The target is large ribosomal subunit protein uL22 from Actinomycetota: MAEQDTDERIRVKAVAKYVRISPYKARQIADLIRGKDLEEARYITAFSPTSAARVVGKVLESAVANAENNNGLRADDLVVVNCYVDEGPTLKRWRPRALGRATRIRKRTSHITVIVGEREEAKEKGRRGRGRRSVRKRKG

The starting binder is a nanobody: QVQLQESGGGLVQAGGSLRLSCAASGSTFGLPLYGWYRQAPGKQREFVAISIGGNPAVAGSVKGRFTISRDNAKNTVYLQMNSLEPEDTAVYYCNVRTYRDEYWGQGTQVTVSA

Folding the sequences together gives this model.
């Protein structure tokens, strides 16, 4: 059996519960970033023009911060391993109105989970940009 | 539905430039994300560039050399590739995504000779 990756890669999770974004809207963003390199996922959440993207982006950055700070991983090596949204409770609120009246409003909530982990291959050090201090010539 | 037609690939010498084009036809639900990806032999497909609502971004490995842009009148997305290096050799794919759908072009070969 080919059971690799069972605990082989470090996975780091962040969860935001009771977020006041409908599960449907949050899932749209989750579907866009699932499986993507962190670099791409960050652009998607930062530049998609919805409040759901902003919220999912905050959860993503929490997962990245945990990966960097608590697990020593480099952001360049991260991918969004999974991202999903569970439905939370529907919150009931009352909006004040004139003459002592109030109207009922209903707000769906979501539990948003983002999981990041290392990209399969980040062998990484291939000359990534640091040796450009040209010593050119030396010499003769 | 969206149909994508890529063009502009080919053989170029190191240090040269190419511009890839991806003409998109059809309509999408919601704001489309336009992207370019590439896959070299024996490697995983990797992100190169994306444009969301007119906000471009490129992967760090090609920053300063590649630029994504869009011509809304022609519904075409471009990838301008400058200062090409042999490591940029790959099949380049145009990608358009929404929250419901994802569309890929057929890919266009870019080969950079030393």
């Amino acid at each position: 059996m080919a059971e690799q990756d069972t605990d082989e890669r470090i996975r780091v999770k962040a969860v935001a519960k009771y977020v006041r974004i409908s599960p449907y809207k949050a899932r749209q963003i989750a579907d866009l970033i699932r499986g993507k390199d962190l670099e791409e996922a960050r652009y998607i959440t930062a530049f998609s023009p919805t409040s759901a993207a902003r919220v999912v982006g905050k959860v993503l950055e929490s997962a990245v911060a945990n990966a960097e700070n608590n697990n020593g991983l480099r952001a360049d090596d991260l991918v969004v391993v999974n991202c999903y949204v569970d439905e939370g409770p529907t919150l009931k609120r009352w909006r004040p109105r004139a003459l002592g009246r109030a109207t009922r409003i209903r707000k769906r909530t979501s539990h948003i989970t983002v999981i990041v982990g290392e990209r399969e291959e980040a062998k990484e050090k291939g000359r990534r940009g640091r040796g450009r201090r040209s010593v050119r010539k030396r010499k003769g | 539905q969206v149909q994508l037609q890529e063009s502009g690939g080919g053989l170029v010498q190191a240090g040269g430039s190419l511009r890839l084009s991806c003409a998109a036809s059809g309509s999408t639900f919601g704001l489309p994300l336009y992207g370019w990806y590439r896959q070299a032999p024996g490697k995983q497909r990797e992100f190169v560039a994306i444009s969301i609502g007119g906000n471009p971004a490129v992967a760090g490995s090609v920053k300063g050399r590649f630029t994504i842009s869009r011509d809304n009148a022609k519904n075409t997305v471009y990838l301008q590739m400058n200062s090409l290096e042999p490591e940029d050799t790959a099949v380049y794919y145009c990608n358009v995504r929404t929250y419901r759908d994802e569309y890929w072009g057929q890919g266009t070969q870019v080969t950079v000779s030393a």

The site is largely helical. Target L32, Y43, I44, F47 and P49 offer a hydrophobic surface beside the charged K36, E39 and E40, and the nanobody meets it with all three CDR loops and part of its framework. Numbering is sequential along each chain, with no antibody scheme, and every replacement is in the binder. All structures and binding outcomes here come from computation, not measurement.

Problem: Would you expect V58Y, in CDR2, to destabilise the complex?

Solution: Yes, the model predicts a much less stable complex. Binder V58 only grazes target E39 and Y43, and with tyrosine there the candidate has no reliable placement. The large ring may lack room.

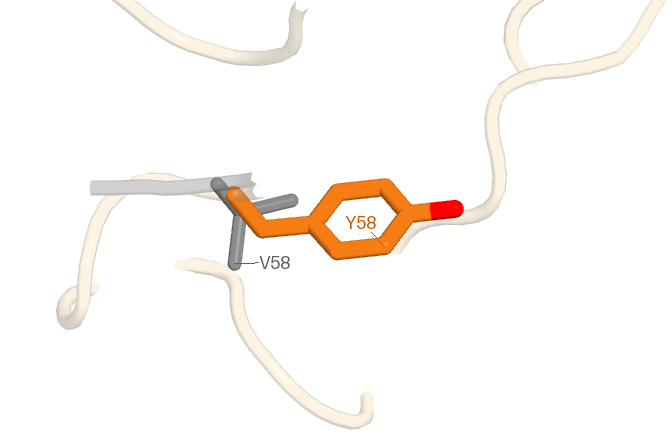
V58Y, with the old side chain gray and the new one orange; target residues, blue in other close-ups, are too distant to draw. The close-ups each come from a single predicted structure, whose polar contacts are dashed; the discussion ignores those that don't recur across predictions.

Problem: True or false: compared with the parent sequence, R97K in CDR3 changes binding very little.

Solution: False; predicted binding deteriorates. Binder R97 forms a salt bridge with target E40, despite the like charge of target K36 nearby. Lysine keeps the charge but yields no dependable pose, suggesting that arginine's reach or broad hydrogen-bonding tip matters.

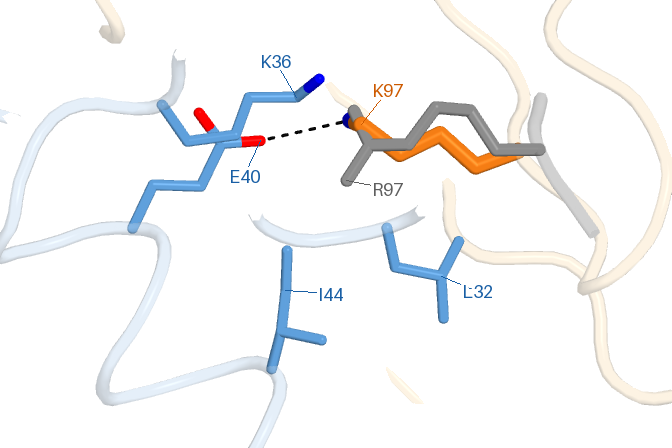
R97K beside target L32, K36, E40 and I44.

Problem: True or false: L31F, A59H, R97K and T98I together would boost affinity.

Solution: False; modelled affinity goes down. In the parent sequence, CDR1 residue L31 rests on target P49, while binder A59 and T98 brush target E39 and L32, respectively. The new contacts are uncertain. R97K is unfavorable alone and may contribute here.

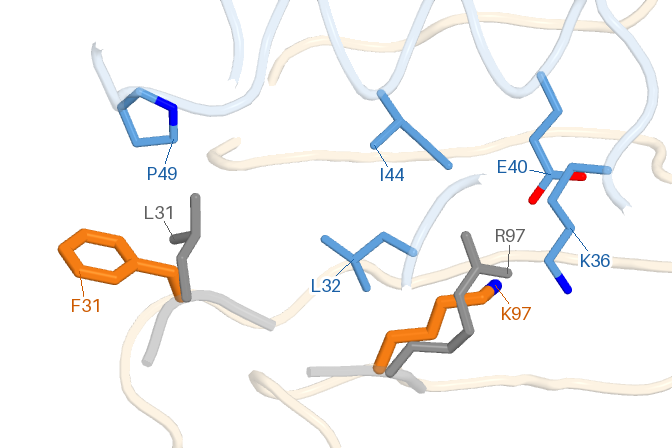
R97K and L31F overlaid on the earlier pose, with target L32, K36, E40, I44 and P49.

Problem: Would you expect L31R with A59L to destabilise the complex?

Solution: Yes, predicted stability falls sharply, and no clear pose emerges. Arginine puts a charge where binder L31 makes a nonpolar contact with target P49, and leucine adds bulk near target E39. Either could be responsible.

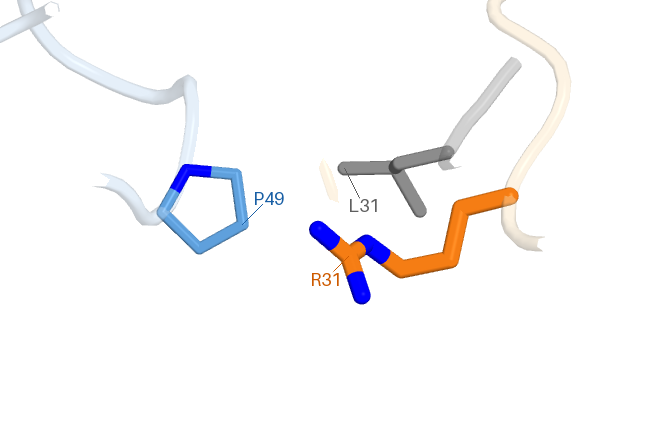
L31R overlaid on the earlier pose, near target P49.

Problem: True or false: combining L31A, L33W, I50P and Y99F changes binding very little.

Solution: False; computed binding deteriorates greatly. The original residues lie against target P49, I44, Y43 and Q28, respectively, so contacts in all three loops are altered at once. Proline might also distort CDR2, but the candidate cannot be placed reliably and the causes cannot be separated.

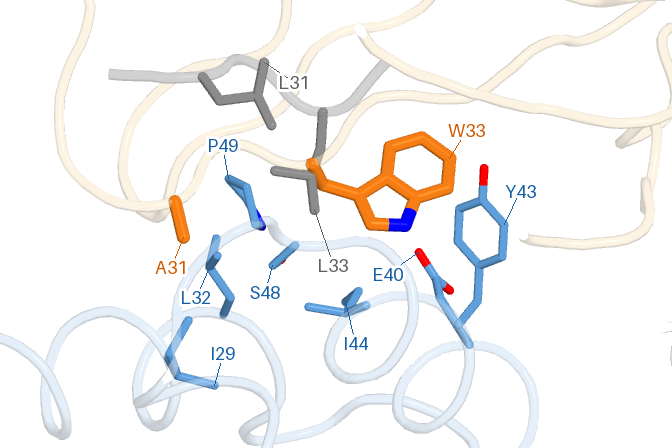
L33W and L31A among target residues including L32, Y43, I44 and P49.

Problem: True or false: L31V, L33F, V58A and Y99L would raise affinity.

Solution: False; expected affinity drops. The binder side chains facing target P49 and Q28 shrink, as does V58, while the one facing target I44 grows. A poorer fit is plausible, though the resulting pose is uncertain.

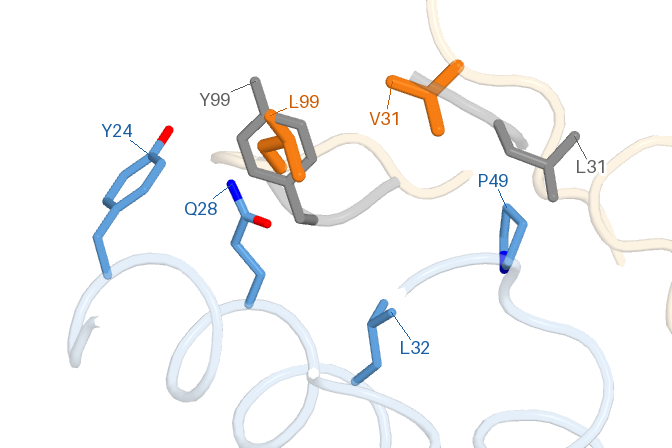
Y99L and L31V with target Y24, Q28, L32 and P49.

Problem: Would you expect I52V, in CDR2, to destabilise the complex?

Solution: No, the complex is predicted to be stabilised, and this candidate becomes the parent sequence. Binder I52 lies against target I44 and F47, whereas valine meets target F47 and S48 in a shifted pose. Removing one methyl group may let the binder settle differently while keeping a hydrophobic contact.

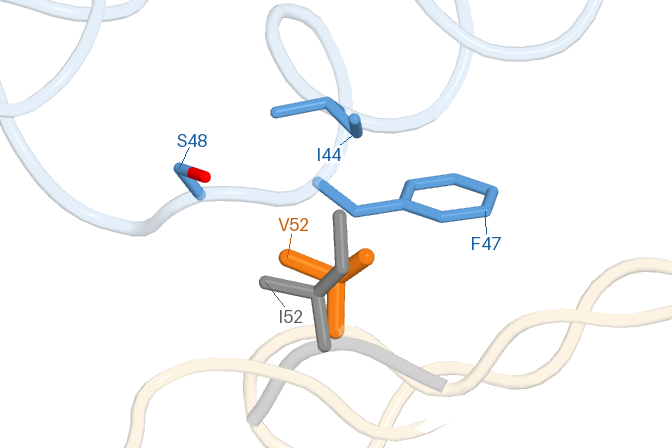
I52V with target I44, F47 and S48, the old binder overlaid on the new pose.

Problem: True or false: A59I with D101N changes binding very little.

Solution: False; modelled binding is far weaker, with no trustworthy pose. Binder A59 barely reaches target E39, and D101 in CDR3 has no consistent partner. Such sparse contacts do not explain the loss, although isoleucine could cause crowding.

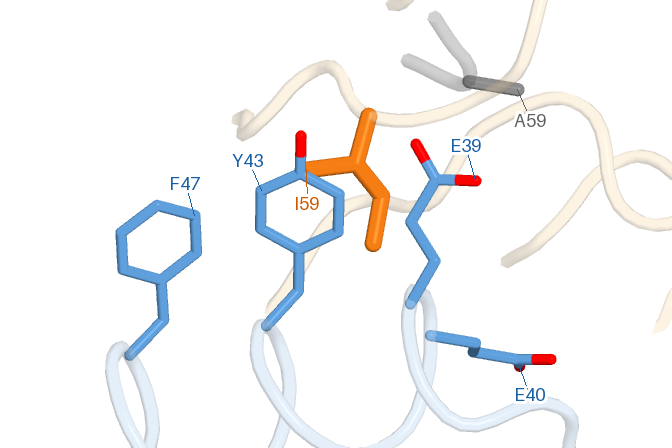
A59I overlaid on the earlier pose, with target E39, E40, Y43 and F47.

Problem: True or false: I50G, R97K, Y99W and Y103D would boost affinity.

Solution: False; predicted affinity falls steeply. Glycine removes the side chain with which binder I50 meets target E40, Y43 and I44. The bridging arginine also goes, and the ring facing target Q28 and L32 grows. Binder Y103 has no lasting contact to lose. The candidate's pose is unresolved, and several replacements may share the blame.

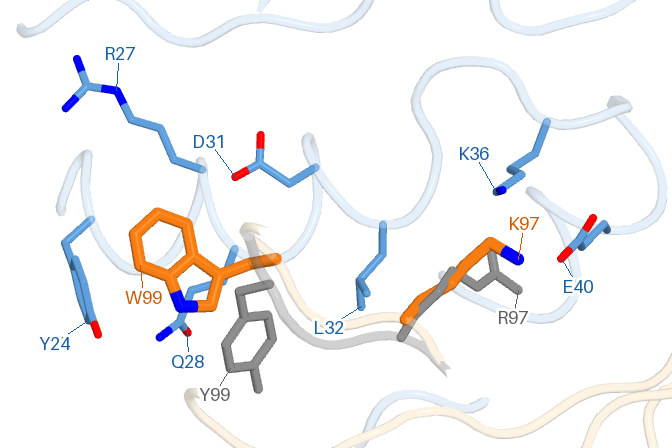
R97K and Y99W overlaid on the earlier pose, with target residues including Y24, Q28, L32 and E40.

Problem: Would you expect L33W alone to destabilise the complex?

Solution: Yes, computed stability is much lower. Binder L33, in CDR1, nestles against target L32 and I44, while tryptophan leaves no convincing pose. Both side chains are hydrophobic, so size or shape is the likelier difficulty.

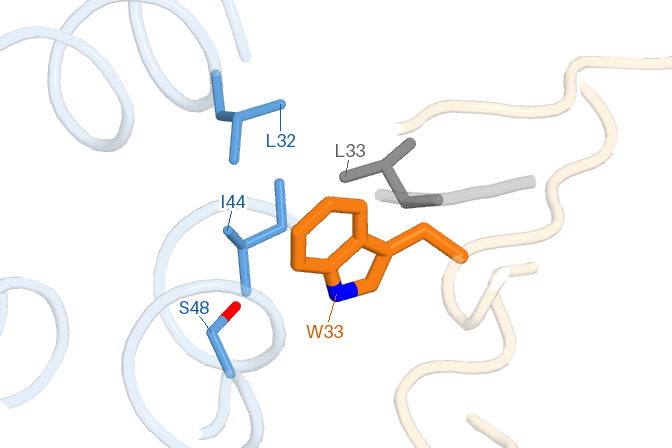
L33W beside target L32, I44 and S48.

Problem: True or false: R97E with Y103G changes binding very little.

Solution: False; predicted binding deteriorates severely. The bridge to target E40 disappears, and in a different pose binder E97 pairs with target R54 and K58 and leans on target V55. Repulsion from target E40 may drive the move, and the new salt bridges apparently do not compensate. Binder position 103 makes no regular contact before or after.

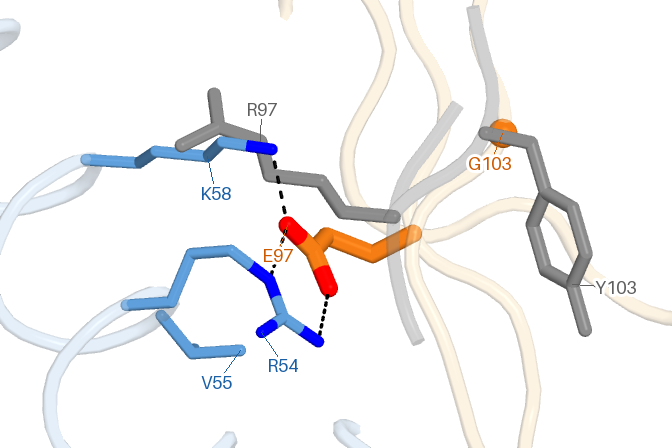
R97E and Y103G with target R54, V55 and K58, the old binder overlaid on the new pose.

Problem: True or false: V52W, A57L, V58M and T98Y would increase affinity.

Solution: False; expected affinity is far lower. Binder V52 sits against target F47 and S48, A57 rests on target Y43, and V58 makes a backbone hydrogen bond with that tyrosine. Binder T98 skims target L32. Every replacement adds bulk, so crowding is plausible, but there is no firm pose to confirm it.

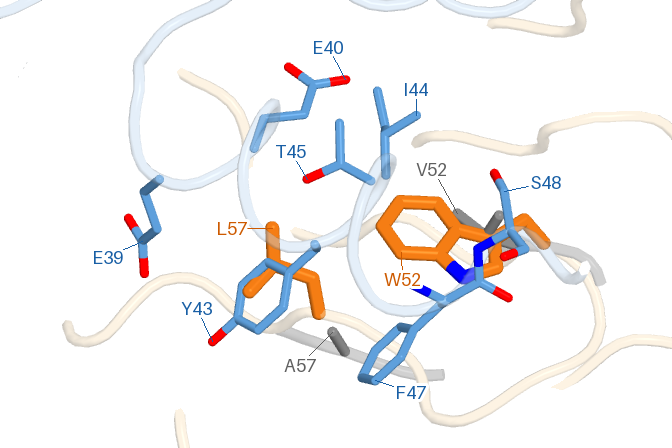
V52W and A57L overlaid on the earlier pose, with target residues including Y43, I44, F47 and S48.

Problem: Would you expect R97I to destabilise the complex?

Solution: Yes, the predicted loss is large. Isoleucine cannot form a salt bridge with target E40, and the binder has no well-defined placement. Taken with the lysine result, this suggests that both arginine's charge and its shape count.

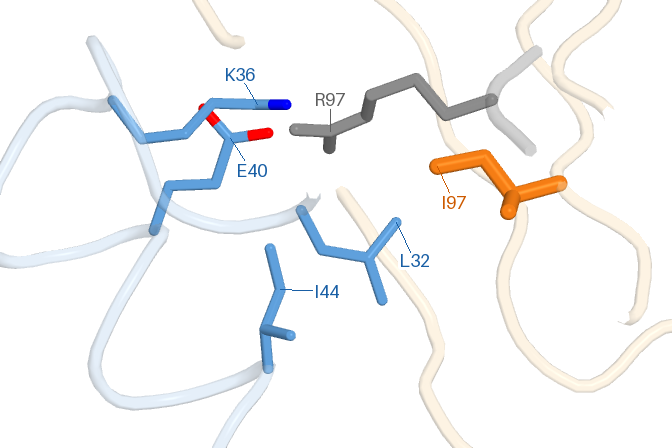
R97I near target L32, K36, E40 and I44.

Problem: True or false: L33I with N55R changes binding very little.

Solution: False; modelled binding improves, and both replacements join I52V in the parent sequence. Binder I33 keeps leucine's contacts with target L32 and I44, and R55, in CDR2, lies on target F47 as asparagine does. The pose shifts, bringing binder A57 against that ring too. Arginine's flat, charged tip may suit an aromatic face, but neither replacement is tested alone.

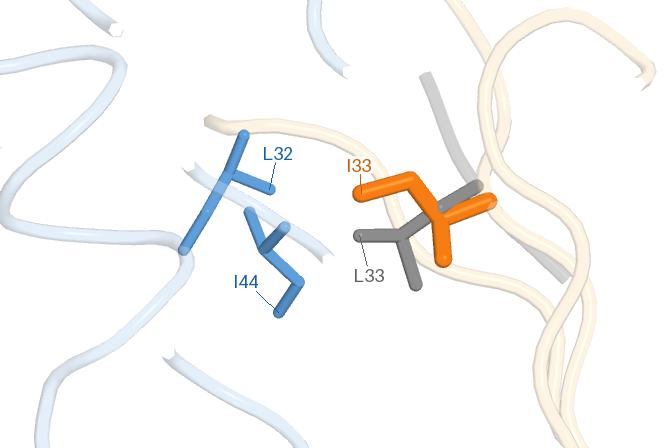
L33I beside target L32 and I44.

Problem: True or false: Y34W with E102S would boost affinity.

Solution: False; predicted affinity stays about level, so the parent sequence is retained. Neither ring at CDR1 position 34 consistently meets the target. Serine removes the salt bridge from CDR3 residue E102 to target K36, and binder I33 and R97 lose packing against target I44 and K36, respectively. That bridge seems dispensable, unless tryptophan offsets its loss.

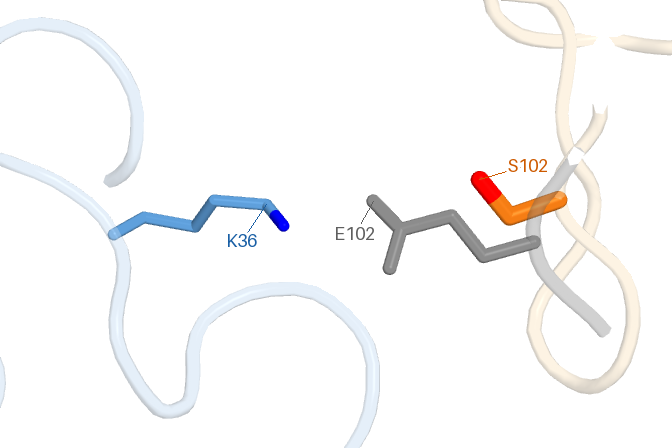
E102S near target K36.

Problem: Would you expect V52I, P56T, A57G and E102S together to destabilise the complex?

Solution: No, computed stability rises, and all four are kept. Binder I52 retains valine's current contacts with target I44 and F47, but not S48. Binder T56, like proline, only brushes target F47, and G57 touches target Y43 and F47 more lightly than alanine. The salt bridge to target K36 goes, as does packing of binder I33, I50 and R97 against target I44, E40 and K36, respectively. However, binder R55 gains a hydrogen bond to the backbone of target A46, perhaps helped by a more flexible CDR2. No single replacement can be credited, so this does not show that isoleucine beats valine at position 52.

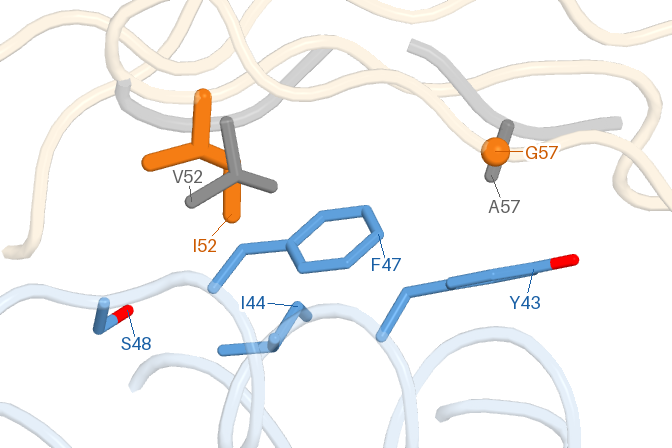
V52I and A57G with target Y43, I44, F47 and S48.

That candidate is the best overall, and is predicted to bind far better than the start. With position 52 back at isoleucine, its net replacements are L33I, N55R, P56T, A57G and E102S: QVQLQESGGGLVQAGGSLRLSCAASGSTFGLPIYGWYRQAPGKQREFVAISIGGRTGVAGSVKGRFTISRDNAKNTVYLQMNSLEPEDTAVYYCNVRTYRDSYWGQGTQVTVSA

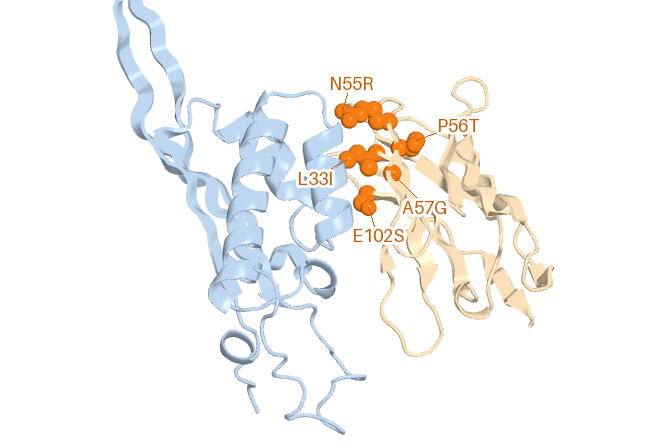
The final complex, with the target pale blue, the binder pale orange and side chains that differ from the start as orange spheres.

For this target, the predictions favor arginine at binder position 97, paired with target E40, which also accepts a hydrogen bond from framework Y37. They favor modest aliphatic side chains across the hydrophobic surface: binder L31 on target P49, I33 on target L32, I50 on target Y43 and I44, and isoleucine or valine at 52 on target F47. The best design also has binder R55 at target A46 and F47, and binder Y99 hydrogen-bonded to target Y24 while resting on target Q28 and L32. Framework F47 covers target E39, E40 and Y43, and binder V58 and G60 add backbone hydrogen bonds to target Y43 and E39, respectively.

The predictions argue against replacing binder R97, even with lysine, and against tryptophan at 33 or tyrosine at 58. Enlarging binder A59 or replacing L31 or I50 also looks unfavorable, though that evidence comes only from combined replacements.